Side-chain chemistry at the interface of a minibinder and an SsgA family regulator

A site built largely from β-strands poses a double chemical problem: a partner must satisfy exposed backbone hydrogen-bonding groups while fitting its side chains among both apolar and charged neighbours. Here the site belonged to an SsgA family sporulation/cell division regulator from Nocardioides.

Target sequence: MDARGRSVELPAGLRYDPLDPWAVEIAFGRTGEEVRWLIGRELLMVGRTDPVGEGDVLVSPSIDERGRASVILELCSPSGRLIAQLSTRELTAFLDRTVAAVPPGTEQVDLDRLVAALVSASE

Starting 75-residue minibinder: MLLEEERRVLITFWDYRNEKEEEEKEDEFSDEELIEFALDLMERMAEYYLKRQGENGLTVEKRGKSRYIYLRGRQ

Backbone model:
């Protein structure tokens, strides 16, 4: 297998906005220099237990070097390949908070809240 | 609204633009330099996905002047 890769730990922030309830944002890097990805919330949920993805994007369960459960987010392109490894425990804690805010299957019900928030912010 | 505290993630990456540079096989790059290389690769991958908007069910969005990548798992 292709063993020639470079590894580095970097800071990442997870964010969830109920006004865009289908997606989770991952901001890689330090404040002011972030690269931000919007990843489907369901993709992250399922990927903790089953390999899942479409095209060049894969989310799958894994184990880190200390034997702890992890989630791998893998991206492939002609420019290169990248794997981000996240703690399953920490990802699950974050996803649980998003479920409390917007339960799966109720994302469309938030349209009234979206309209109200936009009117309040714009006025 | 929901903001999580910052945490560290392990990134492993292969940058195919430099695969022929065997003279610098490692190792004089600092963590800060490696981080920048990883972020740069992420940006280039996002540009690739943006050009493929609509393929394989992906939706890709571009926002303002900030560095960003949009990948949505839809259905």
């Amino acid at each position: 297998m292709d063993a020639r890769g470079r590894s580095v730990e970097l800071p990442a922030g997870l964010r969830y906005d109920p006004l865009d309830p289908w997606a989770v944002e991952i901001a890689f890097g330090r404040t002011g220099e972030e690269v931000r990805w919007l990843i489907g919330r369901e993709l992250l949920m399922v990927g903790r237990t089953d390999p899942v993805g479409e095209g060049d994007v894969l989310v799958s369960p894994s184990i880190d070097e200390r034997g702890r459960a992890s989630v791998i987010l893998e991206l492939c392109s002609p420019s290169g390949r990248l794997i981000a490894q996240l703690s399953t425990r920490e990802l699950t804690a974050f996803l649980d908070r998003t479920v409390a805010a917007v339960p799966p299957g109720t994302e469309q019900v938030d349209l009234d809240r979206l309209v109200a928030a936009l009117v309040s912010a714009s006025e | 609204m929901l903001l999580e505290e910052e945490r560290r993630v392990l990134i492993t990456f292969w940058d195919y633009r430099n695969e022929k540079e065997e003279e610098e096989k490692e190792d004089e790059f600092s963590d800060e330099e490696l981080i920048e290389f990883a972020l740069d690769l992420m940006e280039r991958m996002a540009e690739y996905y943006l050009k493929r908007q609509g393929e394989n069910g992906l939706t890709v969005e571009k926002r303002g002047k900030s560095r960003y990548i949009y990948l949505r798992g839809r259905q």

The binder paired its first and third strands with target strands and laid its second helix against the target's surface. Each round mutated the parent, the best design up to that point. Structures and outcomes alike were computed, with designs ranked by scoring a predicted interface rather than by experiment.

1. E26A left predicted affinity about the same. This loop glutamate had only grazed target Arg4 and Arg6, and alanine still brushed the latter. Its charge apparently contributed little at that distance, and the parent was retained.

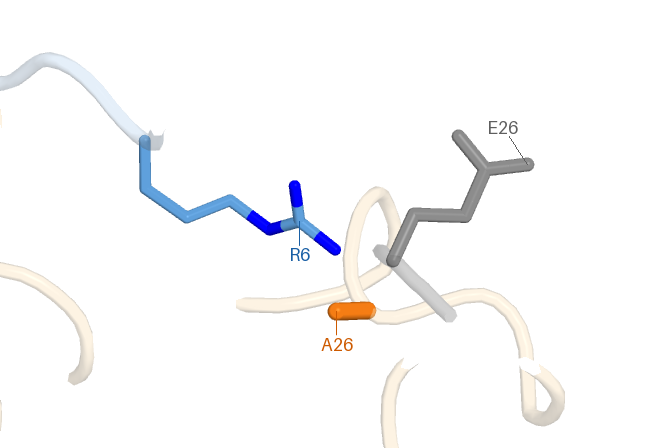
E26A near target Arg6, with the old side chain in gray, the new in orange and target residues in blue. In every panel, a dashed line is a polar contact in that particular model; the text follows the consensus of the predictions, so the two can differ.

2. F29Y was expected neither to help nor to hurt, and was set aside. Either ring in this loop rested against target Arg6, so the added hydroxyl offered no evident advantage. Elsewhere, binder Arg52 lost its salt bridge to target Asp56.

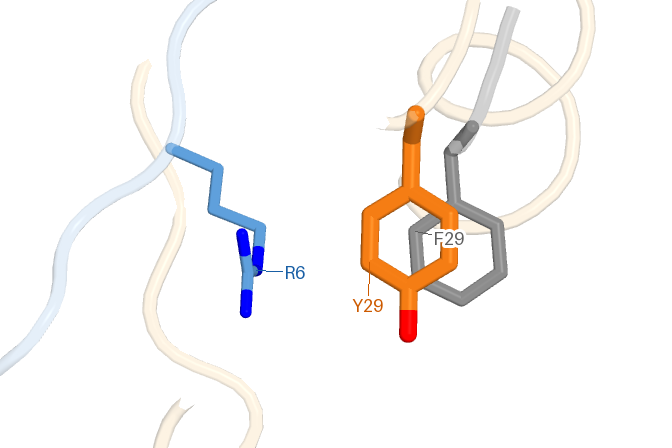
F29Y beside target Arg6.

3. L2Q and R72G, both in loops, together scored level with the parent and were not kept. Glutamine hydrogen-bonded to target Asp17, which leucine's side chain could not do, while glycine gave up the salt bridge to target Asp20. Binder Glu32 gained one to target Arg30, so gains and losses may have cancelled.

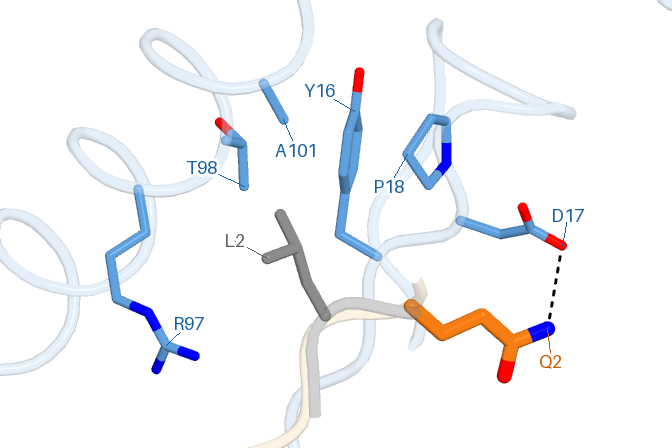
L2Q among target Tyr16, Asp17, Pro18 and Arg97.

4. L39I and I69M made no appreciable difference in silico, leaving the parent in place. In the second helix, isoleucine kept contact with target Phe28 and Val35 but not Gly29. In the third strand, methionine preserved the backbone pairing and reached target Leu75 as well as Trp37. Both exchanges conserved apolar character, which probably explained the tolerance.

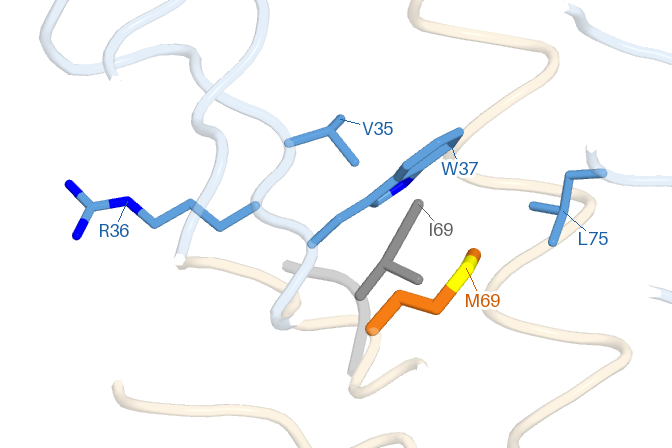
I69M with target Val35, Arg36, Trp37 and Leu75.

5. N56Q was predicted to bind much like the parent and was dropped. The loop asparagine had lain against target Gly55, whereas the longer amide only skimmed target Glu54 and Asp56, suggesting that the original contact mattered little.

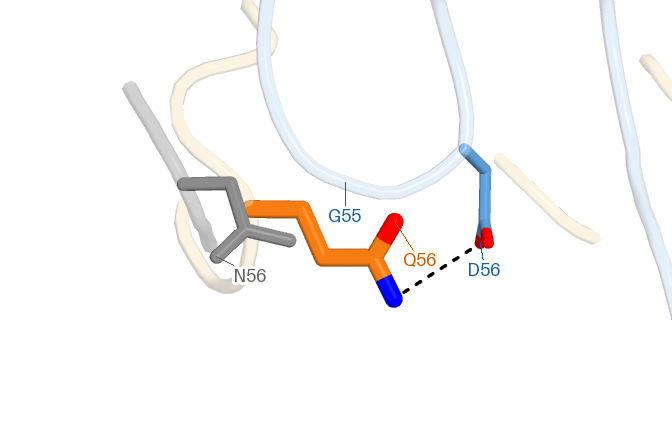
N56Q near target Gly55 and Asp56.

6. K25L with Y48F produced no real change in the score, and neither was adopted. In the first helix, leucine lost lysine's marginal approach to target Arg4 and Arg6. In the second, phenylalanine covered target Ser77 and Pro78 as tyrosine had, so the hydroxyl seemed dispensable.

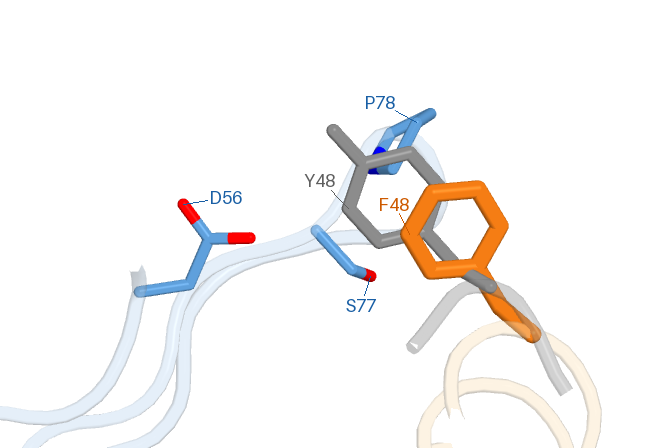
Y48F with target Asp56, Ser77 and Pro78.

7. T12W matched the parent in silico without replacing it. This first-strand position traded a hydrogen bond to target Ser7 for packing against Ser7, Ile83 and Gln85, keeping its backbone pairing. Binder Trp14 and Asp31 lost contacts, perhaps offsetting the larger surface.

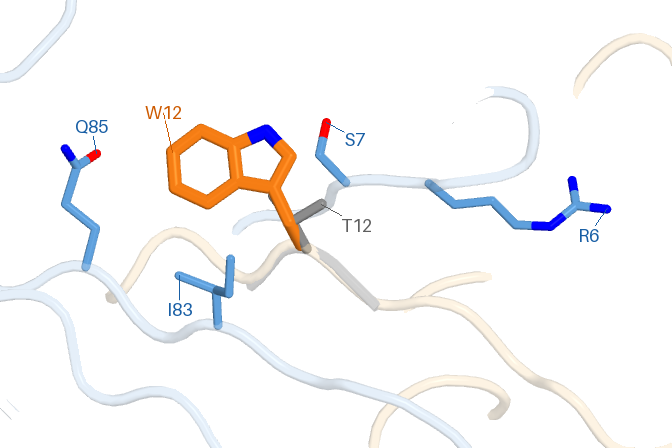
T12W beside target Ser7, Ile83 and Gln85.

8. R74A had essentially no effect on predicted affinity and was not retained. The loop arginine had scarcely reached target Glu54, and alanine made no lasting contact, consistent with a peripheral position.

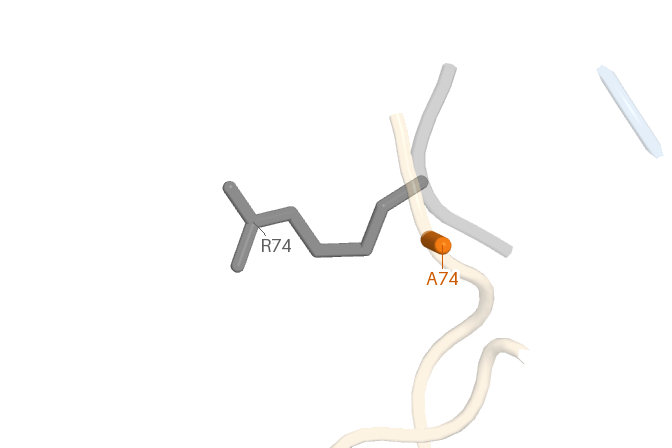
R74A, with no target residue close enough to be drawn.

9. R67Y was predicted to bind better and became the parent. Arginine had sat loosely beside target Glu34, Val35 and Arg36. Tyrosine packed against Val35 and paired its backbone with the other two, extending the third strand's hydrogen bonding, while binder Lys65 gained a salt bridge to target Glu33. Tyrosine's preference for strands, and removal of a positive charge near target Arg36, may have seated this segment, although some second-helix contacts were lost.

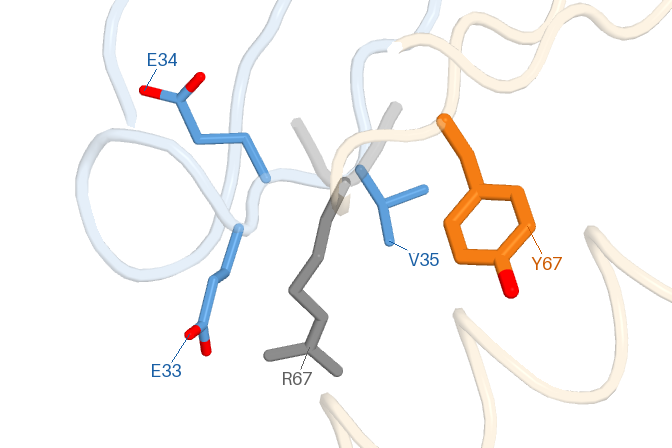
R67Y alongside target Glu33, Glu34 and Val35.

10. R7V and Y70K were jointly neutral by the score and went no further. Valine surrendered the first strand's salt bridge to target Glu90 but kept backbone pairing with target Ala12 and added packing there. In the third strand, lysine lay against target Leu38 as tyrosine had, presumably through its aliphatic stem.

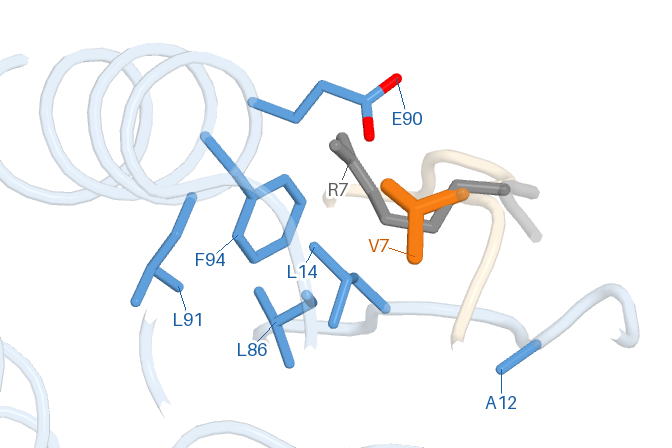
R7V among target Ala12, Leu14, Leu86 and Glu90.

11. L58V outperformed the parent in silico and was carried forward. Local contacts did not explain this, since the loop leucine had packed against target Val57 and valine merely brushed Val57 and Leu75. The smaller residue may have let the binder settle differently, as its Trp14, Ala38 and Met45 gained contacts with target Asp2, Leu10 and Leu82, respectively.

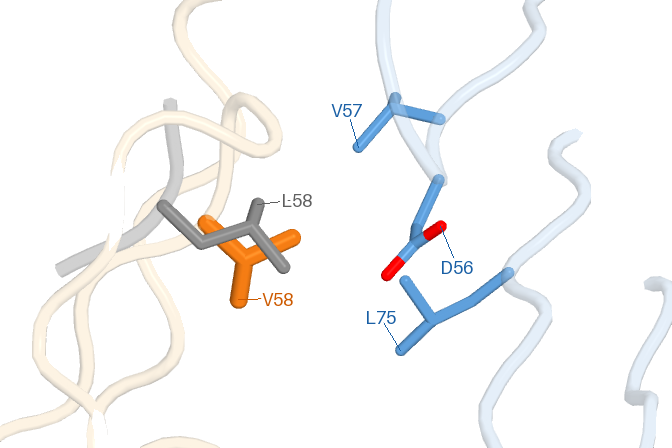
L58V near target Asp56, Val57 and Leu75.

12. L10H and D15L, both in the first strand, left predicted binding unaltered, and the parent stood. Histidine exchanged leucine's packing against target Val8 and Gln85 for a hydrogen bond to target Glu9, which lost its salt bridge to binder Arg8. Backbone pairing survived, and position 15 remained marginal.

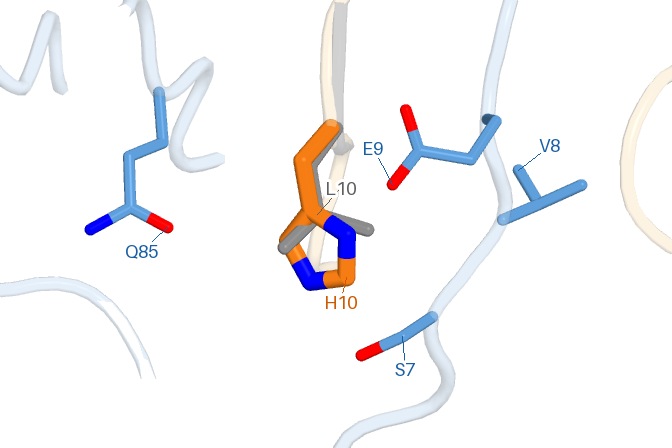
L10H with target Ser7, Val8, Glu9 and Gln85.

13. L71Y was neither superior nor inferior by the score and was discarded. The third-strand leucine had contacted target Trp37, Ile39 and Val57. Tyrosine kept the last, reached target Leu43 and Gly53, and hydrogen-bonded to the backbone of Glu54. With strand pairing intact, the exchange appeared even.

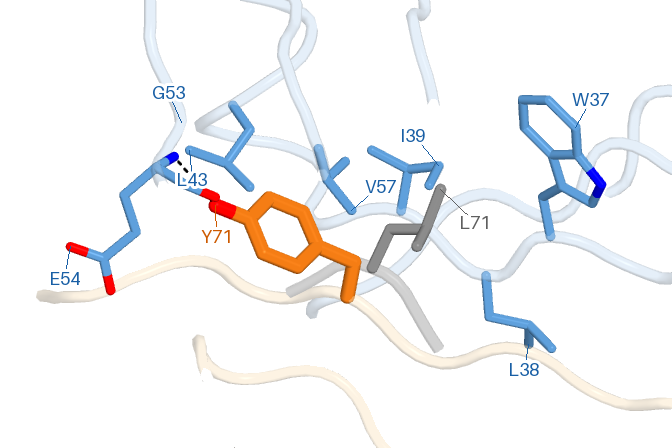
L71Y among target Trp37, Ile39, Leu43, Glu54 and Val57.

14. Y16F with I69R lowered predicted affinity and was rejected. Phenylalanine reproduced tyrosine's loop contacts with target Ser79 and Gly80. Arginine formed a salt bridge to target Asp20 but lost isoleucine's packing against target Val35 and Trp37 and its backbone pairing with Arg36 and Leu38. A charge at this apolar strand position was the likelier cause, though neither mutation was tested alone.

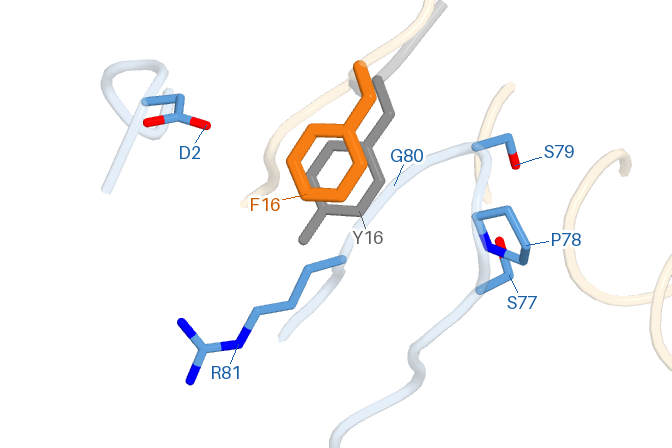
Y16F beside target Pro78, Ser79, Gly80 and Arg81.

15. F13D and G73H gave a design predicted to bind far worse, so the parent was kept. Phenylalanine had paired its backbone with target Arg6 and packed against Arg6 and Leu82. Aspartate touched only target Ile83, and neighbouring first-strand contacts shifted, while the loop histidine merely drew closer to target Leu43. Replacing a ring with a small carboxylate probably displaced the strand, although the two effects were not separated.

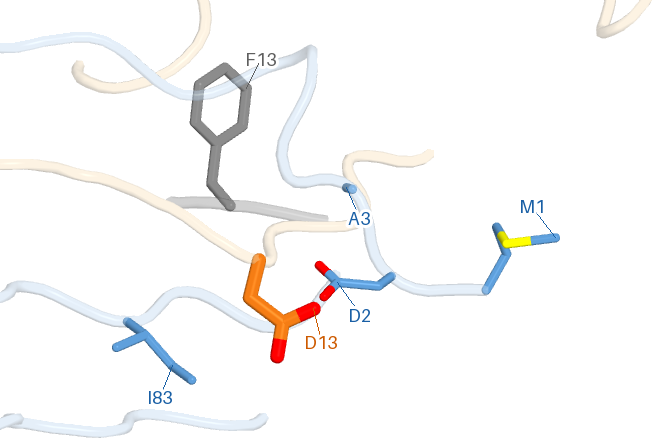
F13D near target Met1, Asp2, Ala3 and Ile83, with the old binder laid onto the new pose.

16. R8D and I69V performed about as well as the parent in silico and were not taken forward. Aspartate turned a first-strand salt bridge with target Glu9 into a close approach of like charges, with no evident net penalty. Valine lost contact with target Val35 but kept Trp37 and the backbone pairing. Like isoleucine and methionine, and unlike arginine, it supplied the apolar surface that position 69 seemed to need.

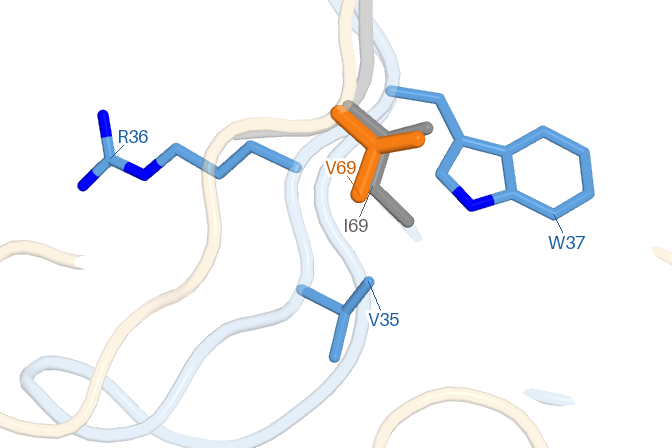
I69V against target Val35, Arg36 and Trp37.

17. E22L together with E43R raised predicted affinity, and both entered the parent. The first-helix glutamate had made no stable contact, whereas leucine packed against target Arg6 and hydrogen-bonded to it through its own backbone. In the second helix, arginine came loosely near target Glu33, plausibly a better electrostatic match than glutamate. Binder Ser66 also gained a hydrogen bond to target Glu34. Neither mutation could be credited individually.

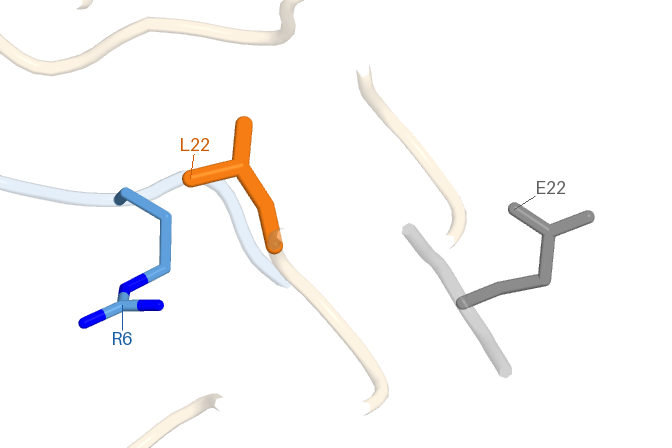
E22L beside target Arg6, with the old binder superimposed on the new pose.

18. R72M was expected to leave binding much as it was and was not adopted. The loop's salt bridge to target Asp20 gave way to packing against target Trp22, Ala23 and Gly40. As with glycine earlier, that ion pair appeared replaceable.

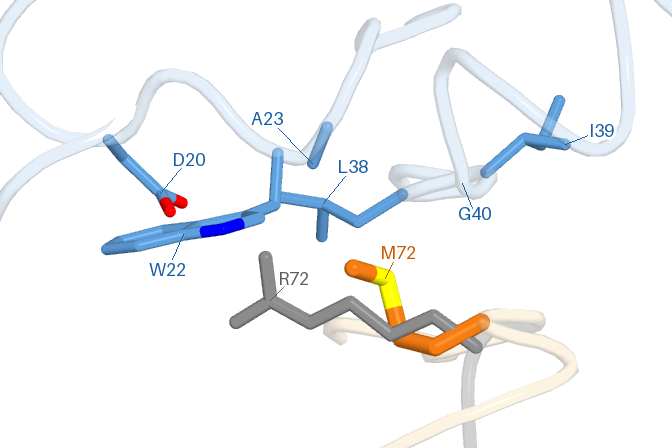
R72M among target Asp20, Trp22, Ala23 and Gly40.

19. R44G and M45K, neighbours in the second helix, underperformed in silico and were rejected. Methionine had nestled against target Leu75, Cys76, Ser77 and Leu82. Lysine kept only part of that packing, and its hydrogen bonds to target Ser77 and the backbone of Leu75 and Gly80 may not have repaid the cost of burying a charge. Binder Arg44 had hardly touched the target, but glycine could have destabilised the helix, so the cause remained ambiguous.

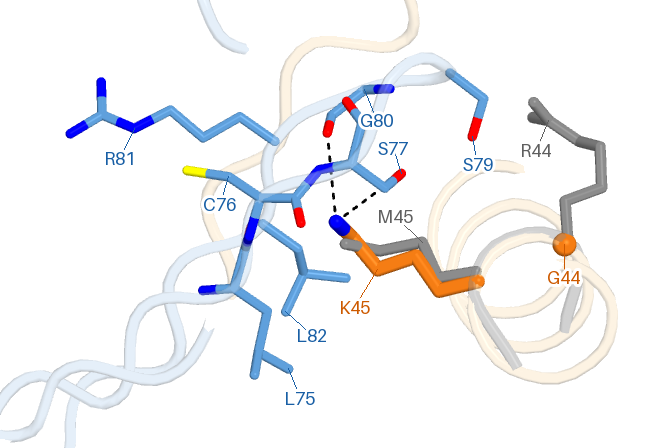
M45K and R44G with target Leu75, Cys76, Ser77, Gly80 and Leu82.

The best design came from round 17, carried E22L, E43R, L58V and R67Y, and was predicted to bind far better than the start, with a confidently modelled interface.

Final sequence: MLLEEERRVLITFWDYRNEKELEEKEDEFSDEELIEFALDLMRRMAEYYLKRQGENGVTVEKRGKSYYIYLRGRQ

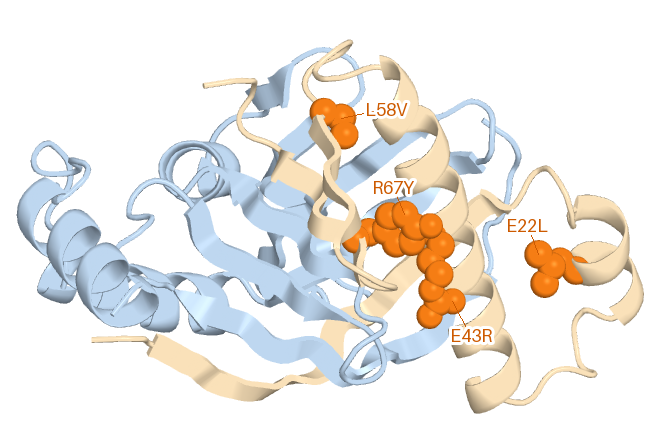
The final complex, with the target in pale blue, the binder in pale orange and side chains that differ from the start as orange spheres.

Overall, the predictions favoured two paired binder strands supported by apolar packing. In the first, Val9, Ile11, Phe13 and Trp14 supplied branched and aromatic side chains around target Phe28 and Leu82 to Leu86. In the third, the preference was for tyrosine over arginine at 67, an apolar residue at 69 against target Trp37, and leucine or tyrosine at 71. The second helix contributed hydrophobic Leu39, Met42 and Met45 and aromatic rings at 48 and 49. Several of these positions were never varied, so their roles rested on modelled contacts alone. Valine at 58 was also favoured, as was leucine at 22 combined with arginine at 43.

Salt bridges from binder positions 7, 8 and 72 appeared optional. The designs to avoid placed a charge at 13, 45 or 69, albeit always alongside a second mutation, and gave up hydrophobic packing or backbone pairing there.